Editing an antibody Fv against a Microvirga aerilata DUF6894 protein

The surface covered by this antibody Fv ran from a loop of the target, across adjoining strands bearing acidic side chains, to a short helix. The target was a DUF6894 domain-containing protein from Microvirga aerilata, possibly just one domain of it. All structures and binding outcomes here were computed, and none came from an assay.

Target sequence: MPRYFFNVHIGSDVLGDPDGQDLRDPDQAWEVAKAMAQNLMQTKFEQPINWASSHIEVKDQADEIILEFPFLEAIQIDTQPH

Starting Fv: VH: DVQLQESGPSLVKPSQTLSLTCSVTGDSITSDDWSWIRKFPGNRLEYMGYVFSSGTTYYNPSLKSRISITRDTSKNQYYLDLNSVTTEDTATYYCANLDLEYWGQGTLVTVSA VL: DIVLTQSPATLSVTPGNSVSLSCRASQSVGVYLHWYQQKSHESPRLLIKFANQLESGIPSRFSGSGSGTDFTLSINSVETEDFGMYFCQQARNYPLTFGGGTKLEIK

Predicted structure:
Amino acid sequence: MPRYFFNVHIGSDVLGDPDGQDLRDPDQAWEVAKAMAQNLMQTKFEQPINWASSHIEVKDQADEIILEFPFLEAIQIDTQPH
Amino acid sequence: DVQLQESGPSLVKPSQTLSLTCSVTGDSITSDDWSWIRKFPGNRLEYMGYVFSSGTTYYNPSLKSRISITRDTSKNQYYLDLNSVTTEDTATYYCANLDLEYWGQGTLVTVSA
Amino acid sequence: DIVLTQSPATLSVTPGNSVSLSCRASQSVGVYLHWYQQKSHESPRLLIKFANQLESGIPSRFSGSGSGTDFTLSINSVETEDFGMYFCQQARNYPLTFGGGTKLEIK
């Protein structure tokens, strides 16, 4: 299974993903990124987080960007399949 | 010290493409997210779209079929193309970072025959 | 889209007096509401972020309050340099949207 790395960009700060996850394909990586964004936006932090300027960067083992998921896209995605 | 400067034509004919350039100095455009905003006559402001530091774009649905935002990281510039303009696109166009901490001076674009 | 309604459209004040400007959202934006000032012939300037956090370099006579749908920008003891347009902006949902603005002018 391909391995994907989910780096969380909060403004200019980056929370790296050193271990990654073995996932079936980029469509599954997209579903994981969406779920991460939803969970993080529901998390209580000491200060408000600027989600509008934050995203999840998904890379493969070759360090190629597979997709980038802006956090606020998780709120605006309807129920239809991608 | 981050500075933004819009450049491009001040007059565009209907049905043409409006093309603007934002030149950024004092920081790399890959270090922030960037946007185009316009201010209509009557002071209404509209976010047109954004380009994230990753290169991913988001376009306001009201403009989605007409708008394109691109970057040239070697020139430290990003661009707006708005296709098929009408007189309703007459506005002052601003470039800014997404968080609106840094703004260009704005450029008035008039769409007129 | 989230609609932000600012009132009043125009507010006349004598310098030294205090004012409050209203911004109402069509749905909850939590604390993701920012305030900007735009003086004539200038670009907008960030005043308040996240409803109530004063931006660095902004005078302490400016303050913000509210959450959810109802927000207020207050200016204590208005100075002549404060006249201009004031906009609220929400950062909760794409597309990011602005209010219609309040013009603060000398009485």

Numbering is sequential along each chain, not an antibody scheme. Binder residues are marked heavy or light, and all others belong to the target. Each variant was built on and compared with the incumbent, the best design up to that point.

Light R92E+L96G changed two CDR-L3 residues, the arginine resting on Ile75 and the leucine on Ala52. Predicted affinity was lower. No reliable pose emerged, so neither the charge reversal nor the deleted side chain could be singled out.

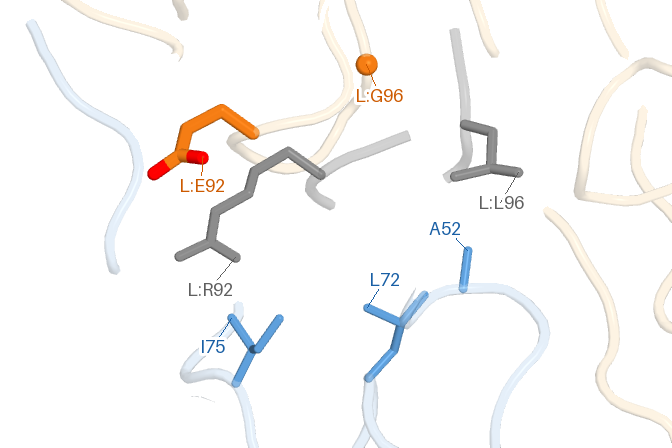
Light R92E+L96G is shown near target Ala52, Leu72 and Ile75, with old side chains gray, new ones orange and target residues blue. These views use one predicted model apiece and draw its polar contacts as dashes; a bond that most other predictions lack is treated as absent in the text.

Light V31P+Y94H replaced a CDR-L1 valine touching Pro48 and a CDR-L3 tyrosine that lay against Ala52 and Leu72, hydrogen bonding to the Ala52 backbone and to Gln76. This variant was predicted to bind more weakly. Its placement was too uncertain for contacts to explain why.

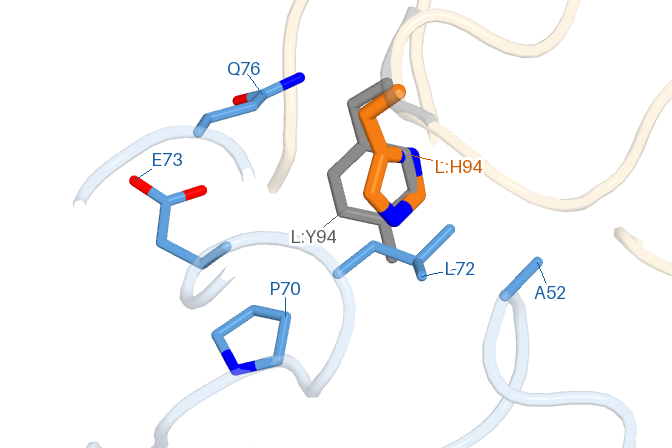
Light Y94H is shown with target Ala52, Pro70, Leu72, Glu73 and Gln76.

Heavy S54R+T56K altered two CDR-H2 residues that hydrogen bonded to Glu68, the serine also touching His55. Predicted binding was stronger, and the pair became the incumbent. Heavy Arg54 formed a salt bridge with Glu57 and reached Ile65, while heavy Lys56 lay over Pro70 and paired with Glu73. Both bonded to Glu68 through their backbones. Long, positive side chains plausibly suited this acidic patch.

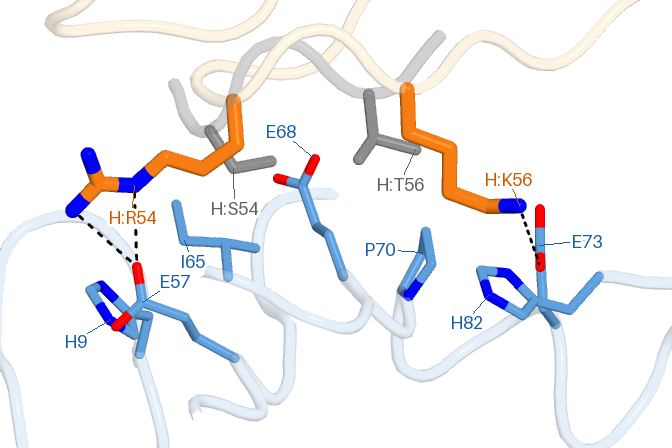
Heavy S54R+T56K is shown with target Glu57, Ile65, Glu68, Pro70 and Glu73.

Heavy T57I changed a CDR-H2 residue with no consistent target contact. The predicted effect was positive, and the edit was kept. The isoleucine made no lasting contact either, but the backbones of heavy Ser53 and Gly55 gained hydrogen bonds to Glu68, and light Phe50 gained contact with Ile49. The benefit may have come indirectly, through loop shape.

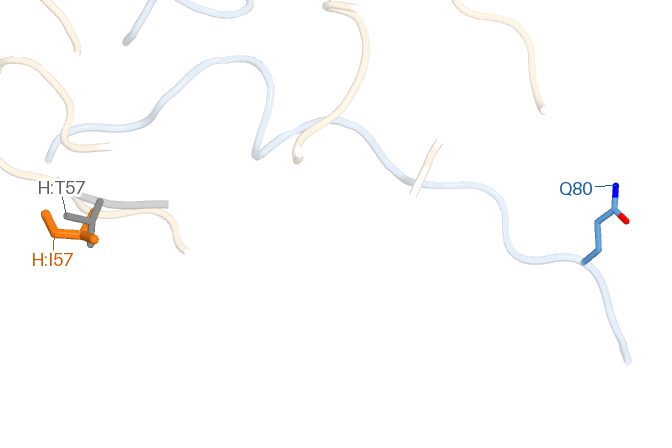
Heavy T57I is shown with target Gln80.

Heavy R54F replaced the arginine spanning Glu57, Ile65 and Glu68. The result was a predicted loss. The ring sat against His55, Glu68 and Pro70, giving up the salt bridge, Ile65 and the backbone bond to Glu68, and heavy Ser53 lost its bonds to Glu68 too. A rigid ring apparently could not follow the arginine's path.

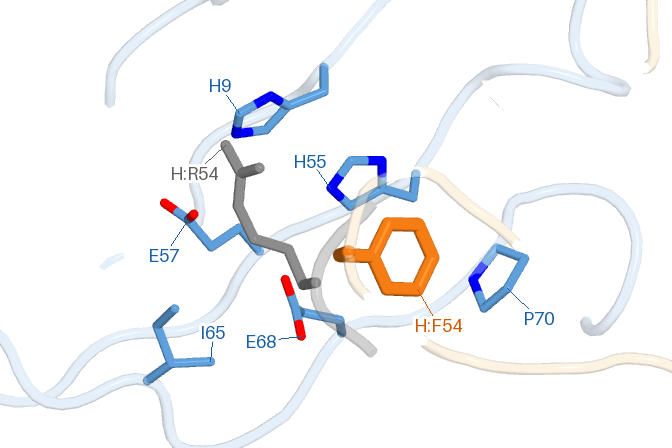
Heavy R54F is shown with target His55, Glu57, Ile65, Glu68 and Pro70.

Heavy D33H+R54L replaced that same arginine and a CDR-H1 aspartate lying near the like-charged Glu68. Predicted affinity was higher, and both edits were carried forward. Heavy His33 bonded to the backbone of target Ser53 and touched that residue and His55. Heavy Leu54 contacted His55, Glu57, Ile65 and Glu68, retaining the backbone bond. Relieved repulsion and better packing probably outweighed the lost salt bridge, though the two contributions could not be separated.

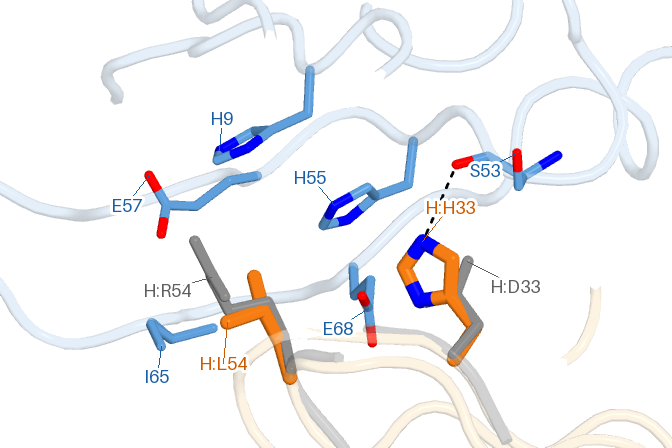
Heavy D33H+R54L is shown with target Ser53, His55, Glu57, Ile65 and Glu68.

Heavy L54S + light V31A shortened the leucine on the strands and the valine on Pro48. Predicted binding was far weaker. There was no dependable pose, but thinning the packing at two separate places was a plausible cause.

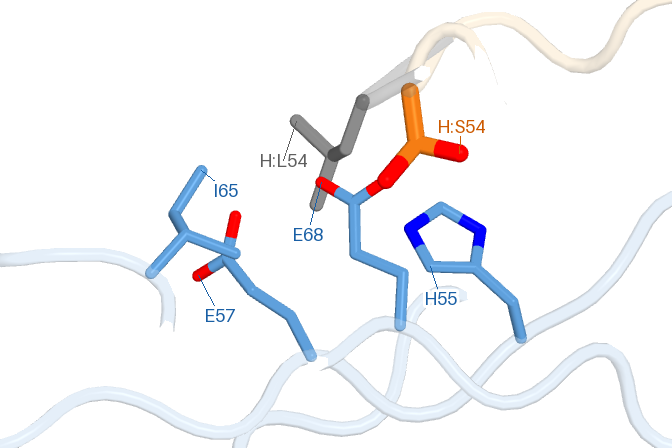
Heavy L54S is shown with target His55, Glu57, Ile65 and Glu68.

Heavy S53T added a methyl group to a CDR-H2 serine that hydrogen bonded to Glu68. The predicted effect was negative. The threonine only grazed His55 and Glu68, and heavy Leu54 lost contact with His55, suggesting little room for branching here.

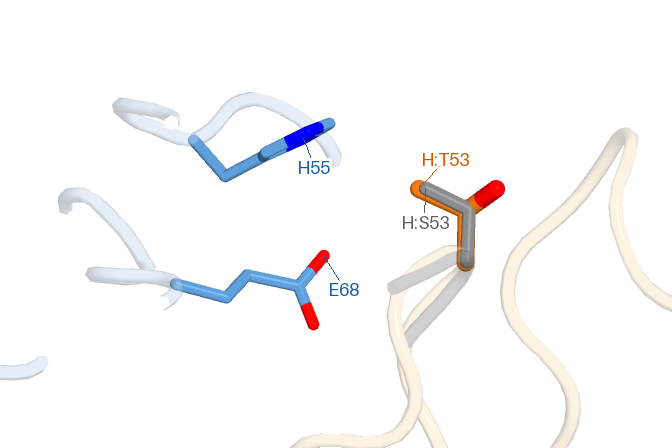
Heavy S53T is shown with target His55 and Glu68.

Heavy D99T + light N93F changed the CDR-H3 aspartate bonded to target Asn50 and Ser53, along with an asparagine that brushed Leu72, Ile75 and Ile77. A large predicted loss followed, with no trustworthy pose. Disrupting the aspartate's hydrogen bonds was one possible reason, but the added ring could also have mattered.

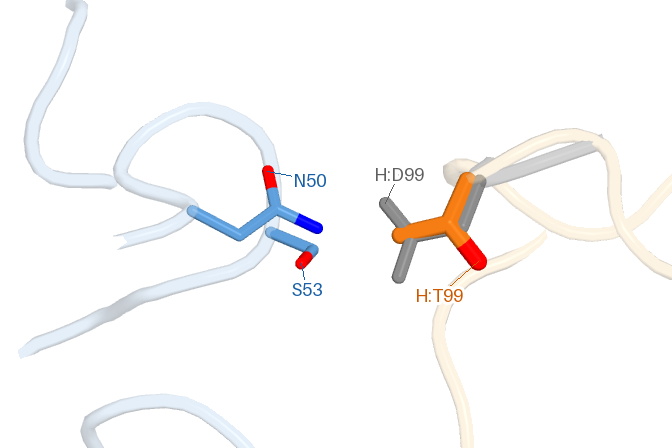
Heavy D99T is shown with target Asn50 and Ser53, the variant laid onto the earlier design's pose.

Heavy K56D+Y58H replaced the lysine paired with Glu73 and a tyrosine that only skimmed that glutamate. Predicted affinity was lower. Heavy Asp56 kept the backbone bond to Glu68 but lost Pro70 and put negative charge near Glu73, while heavy His58 remained peripheral. Trading attraction for repulsion seemed the likelier cause.

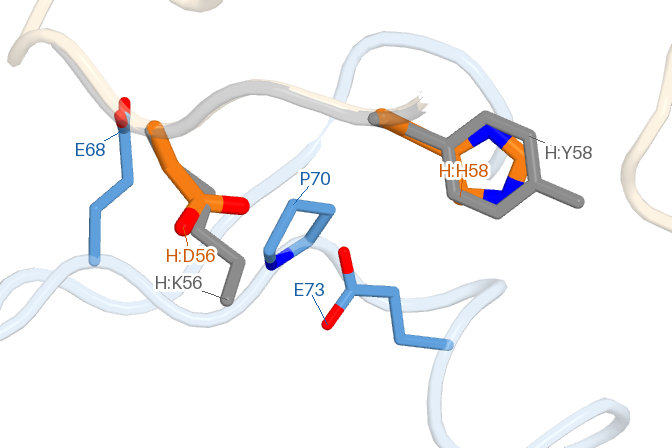
Heavy K56D+Y58H is shown with target Glu68, Pro70 and Glu73.

Light F50I+Y94N removed two rings. The CDR-L2 phenylalanine covered Pro48, Ile49 and Asn50, while the tyrosine now lay against Pro70, Leu72 and Glu73 and bonded to the Ala52 backbone. The variant was predicted to bind much more weakly. It could not be placed reliably, leaving lost nonpolar surface as only a guess at the reason.

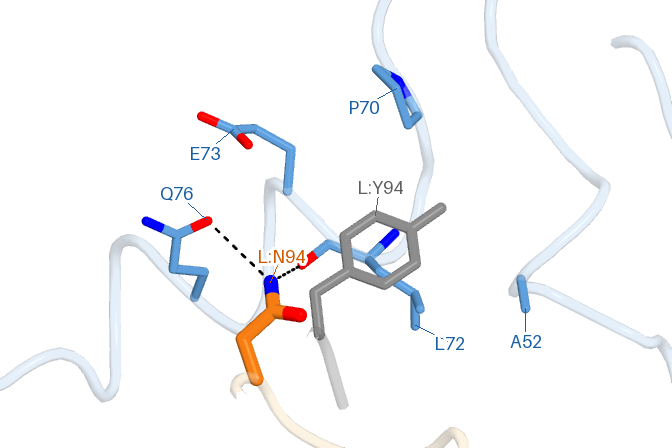
Light Y94N is shown with target Ala52, Pro70, Leu72, Glu73 and Gln76.

Heavy L54Y + light Y94P changed that tyrosine and the leucine reaching Glu57 and Ile65. Predicted binding was weaker. Heavy Tyr54 touched only His55 and Glu68, and light Pro94 only Leu72. Heavy Gly55 lost its backbone bond, and heavy His33 and Phe52 each lost a contact, so the ring may have unsettled its neighbors.

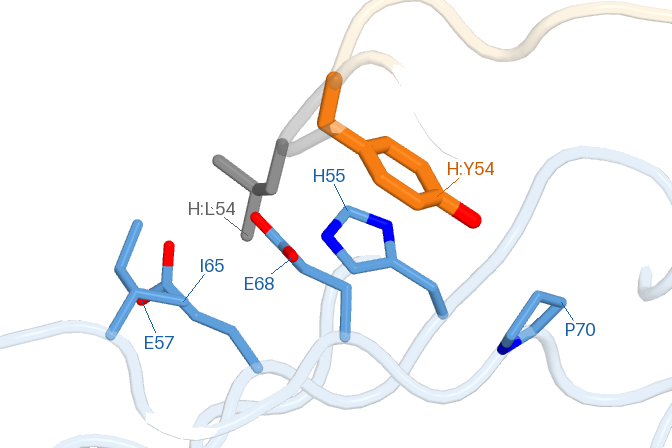
Heavy L54Y is shown with target His55, Glu57, Ile65, Glu68 and Pro70.

Heavy L54F + light R92K replaced the same leucine and an arginine now making only glancing contact with Leu72 and Ile75. The predicted effect was strongly negative. The lysine stayed equally marginal, whereas the phenylalanine again lay toward Pro70, missing Glu57 and Ile65. The same neighboring contacts vanished as with heavy Tyr54, which pointed to the ring without clearing the lysine.

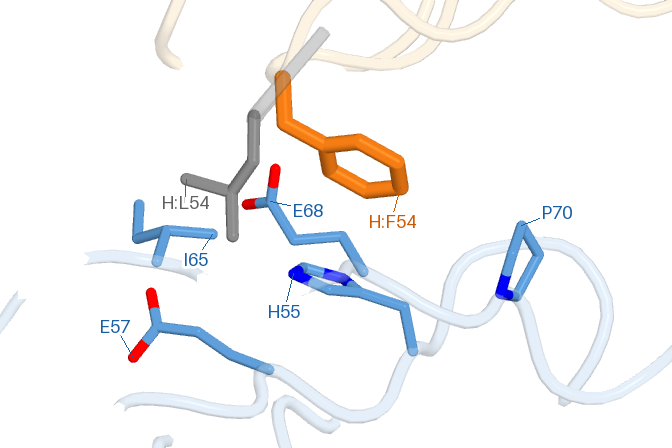
Heavy L54F is shown with target His55, Glu57, Ile65, Glu68 and Pro70.

Light A91N+Y94L changed an alanine just brushing Ala52 and Leu72, plus the tyrosine between the target's loop and helix. This variant was predicted to bind more tightly and became the incumbent. Light Asn91 settled against Ala52, and light Leu94 against Leu72 and Glu73, without the tyrosine's hydrogen bond. Heavy Tyr50 gained Pro70 and a hydrogen bond to Glu73, and heavy Phe52 gained target Ser53, although light Phe50 and Leu96 each lost a contact. The pair may have let the heavy chain seat more closely.

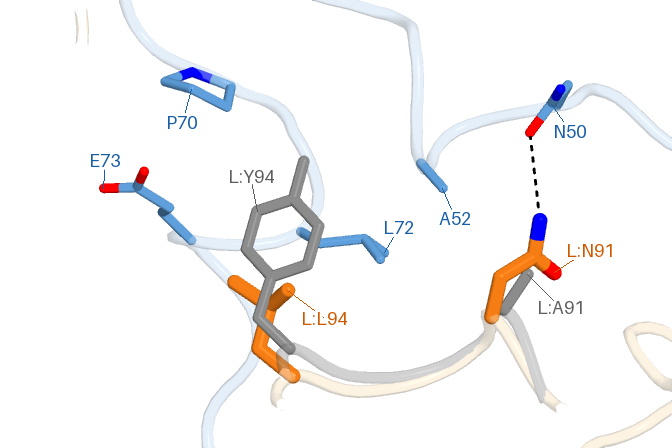
Light A91N+Y94L is shown with target Asn50, Ala52, Pro70, Leu72 and Glu73.

Light F50Y added a hydroxyl to the ring lying on Pro48 and Asn50. It brought a predicted loss. The tyrosine kept only Pro48, and although light Tyr32 gained Ile49, the newly acquired heavy Tyr50 and Phe52 contacts disappeared. The hydroxyl perhaps shifted how the whole Fv sat.

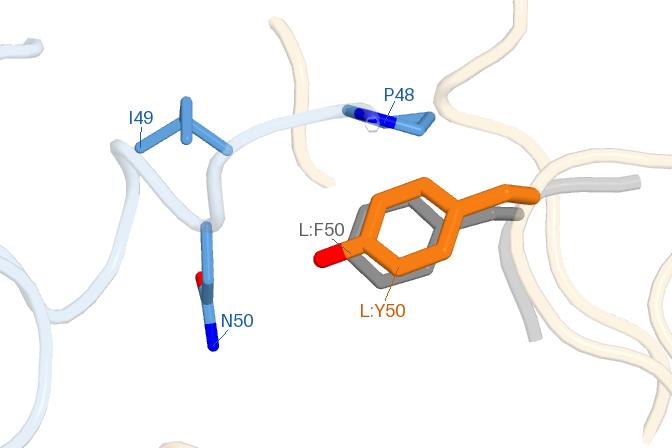
Light F50Y is shown with target Pro48, Ile49 and Asn50.

Heavy Y58R+D99A replaced the tyrosine skimming Glu73 and the aspartate bonded to target Asn50 and Ser53. Predicted affinity was far lower. Heavy Arg58 did form a salt bridge with Glu73, but heavy Ala99 scarcely reached the loop, and heavy His33 switched its bond to the backbone of target Ser54. The new bridge probably could not repay the aspartate's lost bonds.

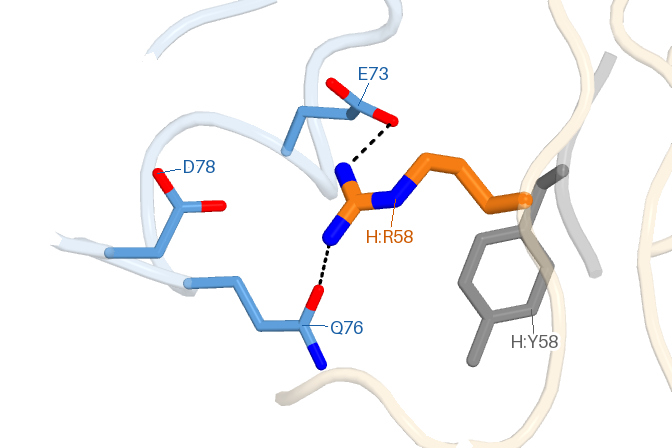
Heavy Y58R is shown with target Glu73, Gln76 and Asp78.

Heavy Y50S+I57M changed the tyrosine engaging Pro70 and Glu73 and an isoleucine at the fringe of Glu73. Predicted binding was much weaker. With no credible pose, the loss could not be divided between the missing ring and a possible change in loop shape.

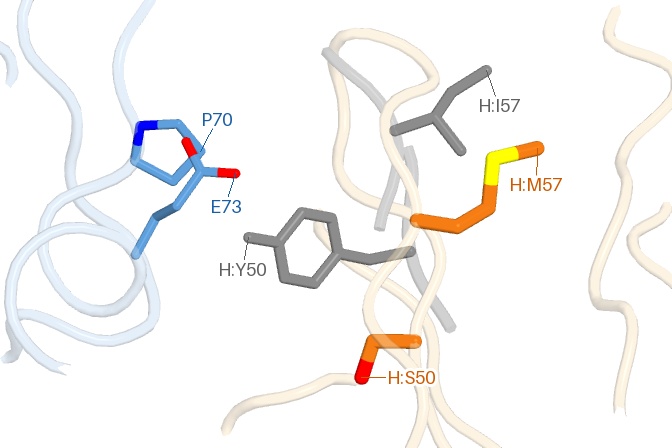
Heavy Y50S+I57M is shown with target Pro70 and Glu73.

Heavy H33Y+L98Q replaced the histidine against target Ser53 and His55 and the CDR-H3 leucine against target Ala52 and Ser53. The outcome was a large predicted loss. Heavy Tyr33 traded His55 for Pro70 and bonded to the backbone of target Ser54, while heavy Gln98 added a bond to the Ala52 backbone. Heavy Tyr50, Phe52 and Leu54 each lost a contact, so the new bonds may have come at the expense of overall fit.

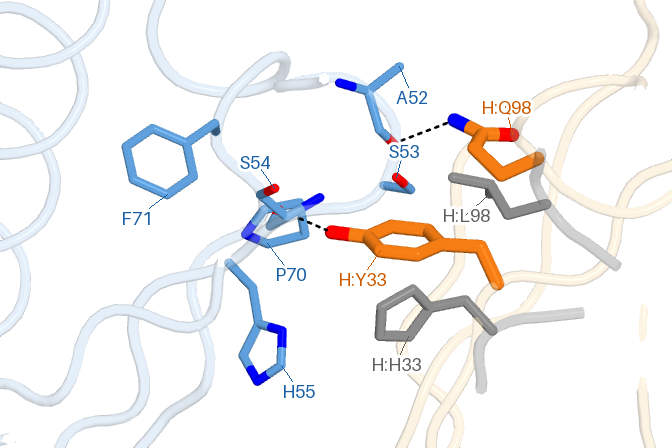
Heavy H33Y+L98Q is shown with target Ala52, Ser53, Ser54, His55 and Pro70.

The best design overall carried heavy D33H+S54L+T56K+T57I and light A91N+Y94L. It was predicted to bind far more tightly than the start, with a confidently modelled interface.

Final Fv: VH: DVQLQESGPSLVKPSQTLSLTCSVTGDSITSDHWSWIRKFPGNRLEYMGYVFSLGKIYYNPSLKSRISITRDTSKNQYYLDLNSVTTEDTATYYCANLDLEYWGQGTLVTVSA VL: DIVLTQSPATLSVTPGNSVSLSCRASQSVGVYLHWYQQKSHESPRLLIKFANQLESGIPSRFSGSGSGTDFTLSINSVETEDFGMYFCQQNRNLPLTFGGGTKLEIK

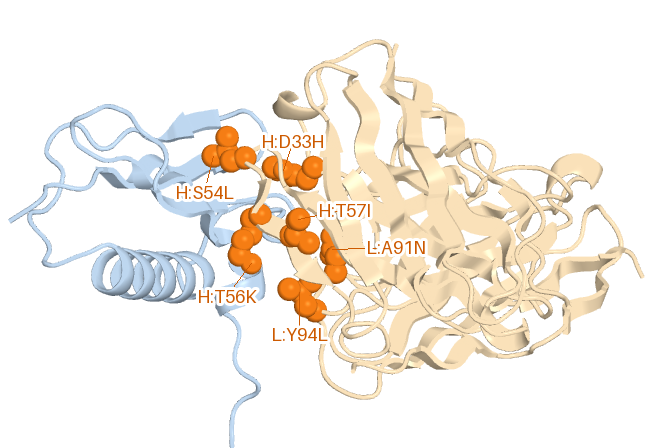
The final complex is shown with the target pale blue, the binder pale orange and the side chains that differ from the start as orange spheres.

On the target's strands and helix, the predictions favored a CDR-H2 that offered backbone hydrogen bonds to Glu68, with unbranched heavy Ser53, aliphatic heavy Leu54 reaching Ile65, positive heavy Lys56 beside Glu73, and heavy Ile57 as indirect support. Heavy Tyr50 and Phe52 supplied rings over Pro70, and light Leu94 covered Leu72. Along the target's loop, they favored hydrogen bonding from heavy His33 and Asp99 and light Tyr32, with packing from heavy Leu98 and light Val31, Phe50 and Asn91.

The predictions argued against rings at heavy 54, a hydroxyl on light Phe50, negative charge near Glu68 or Glu73, and replacing heavy Asp99. Only the first two were tested as single edits, so the others remained inferences from paired changes. An added salt bridge or hydrogen bond did not ensure a predicted gain when the surrounding contacts suffered.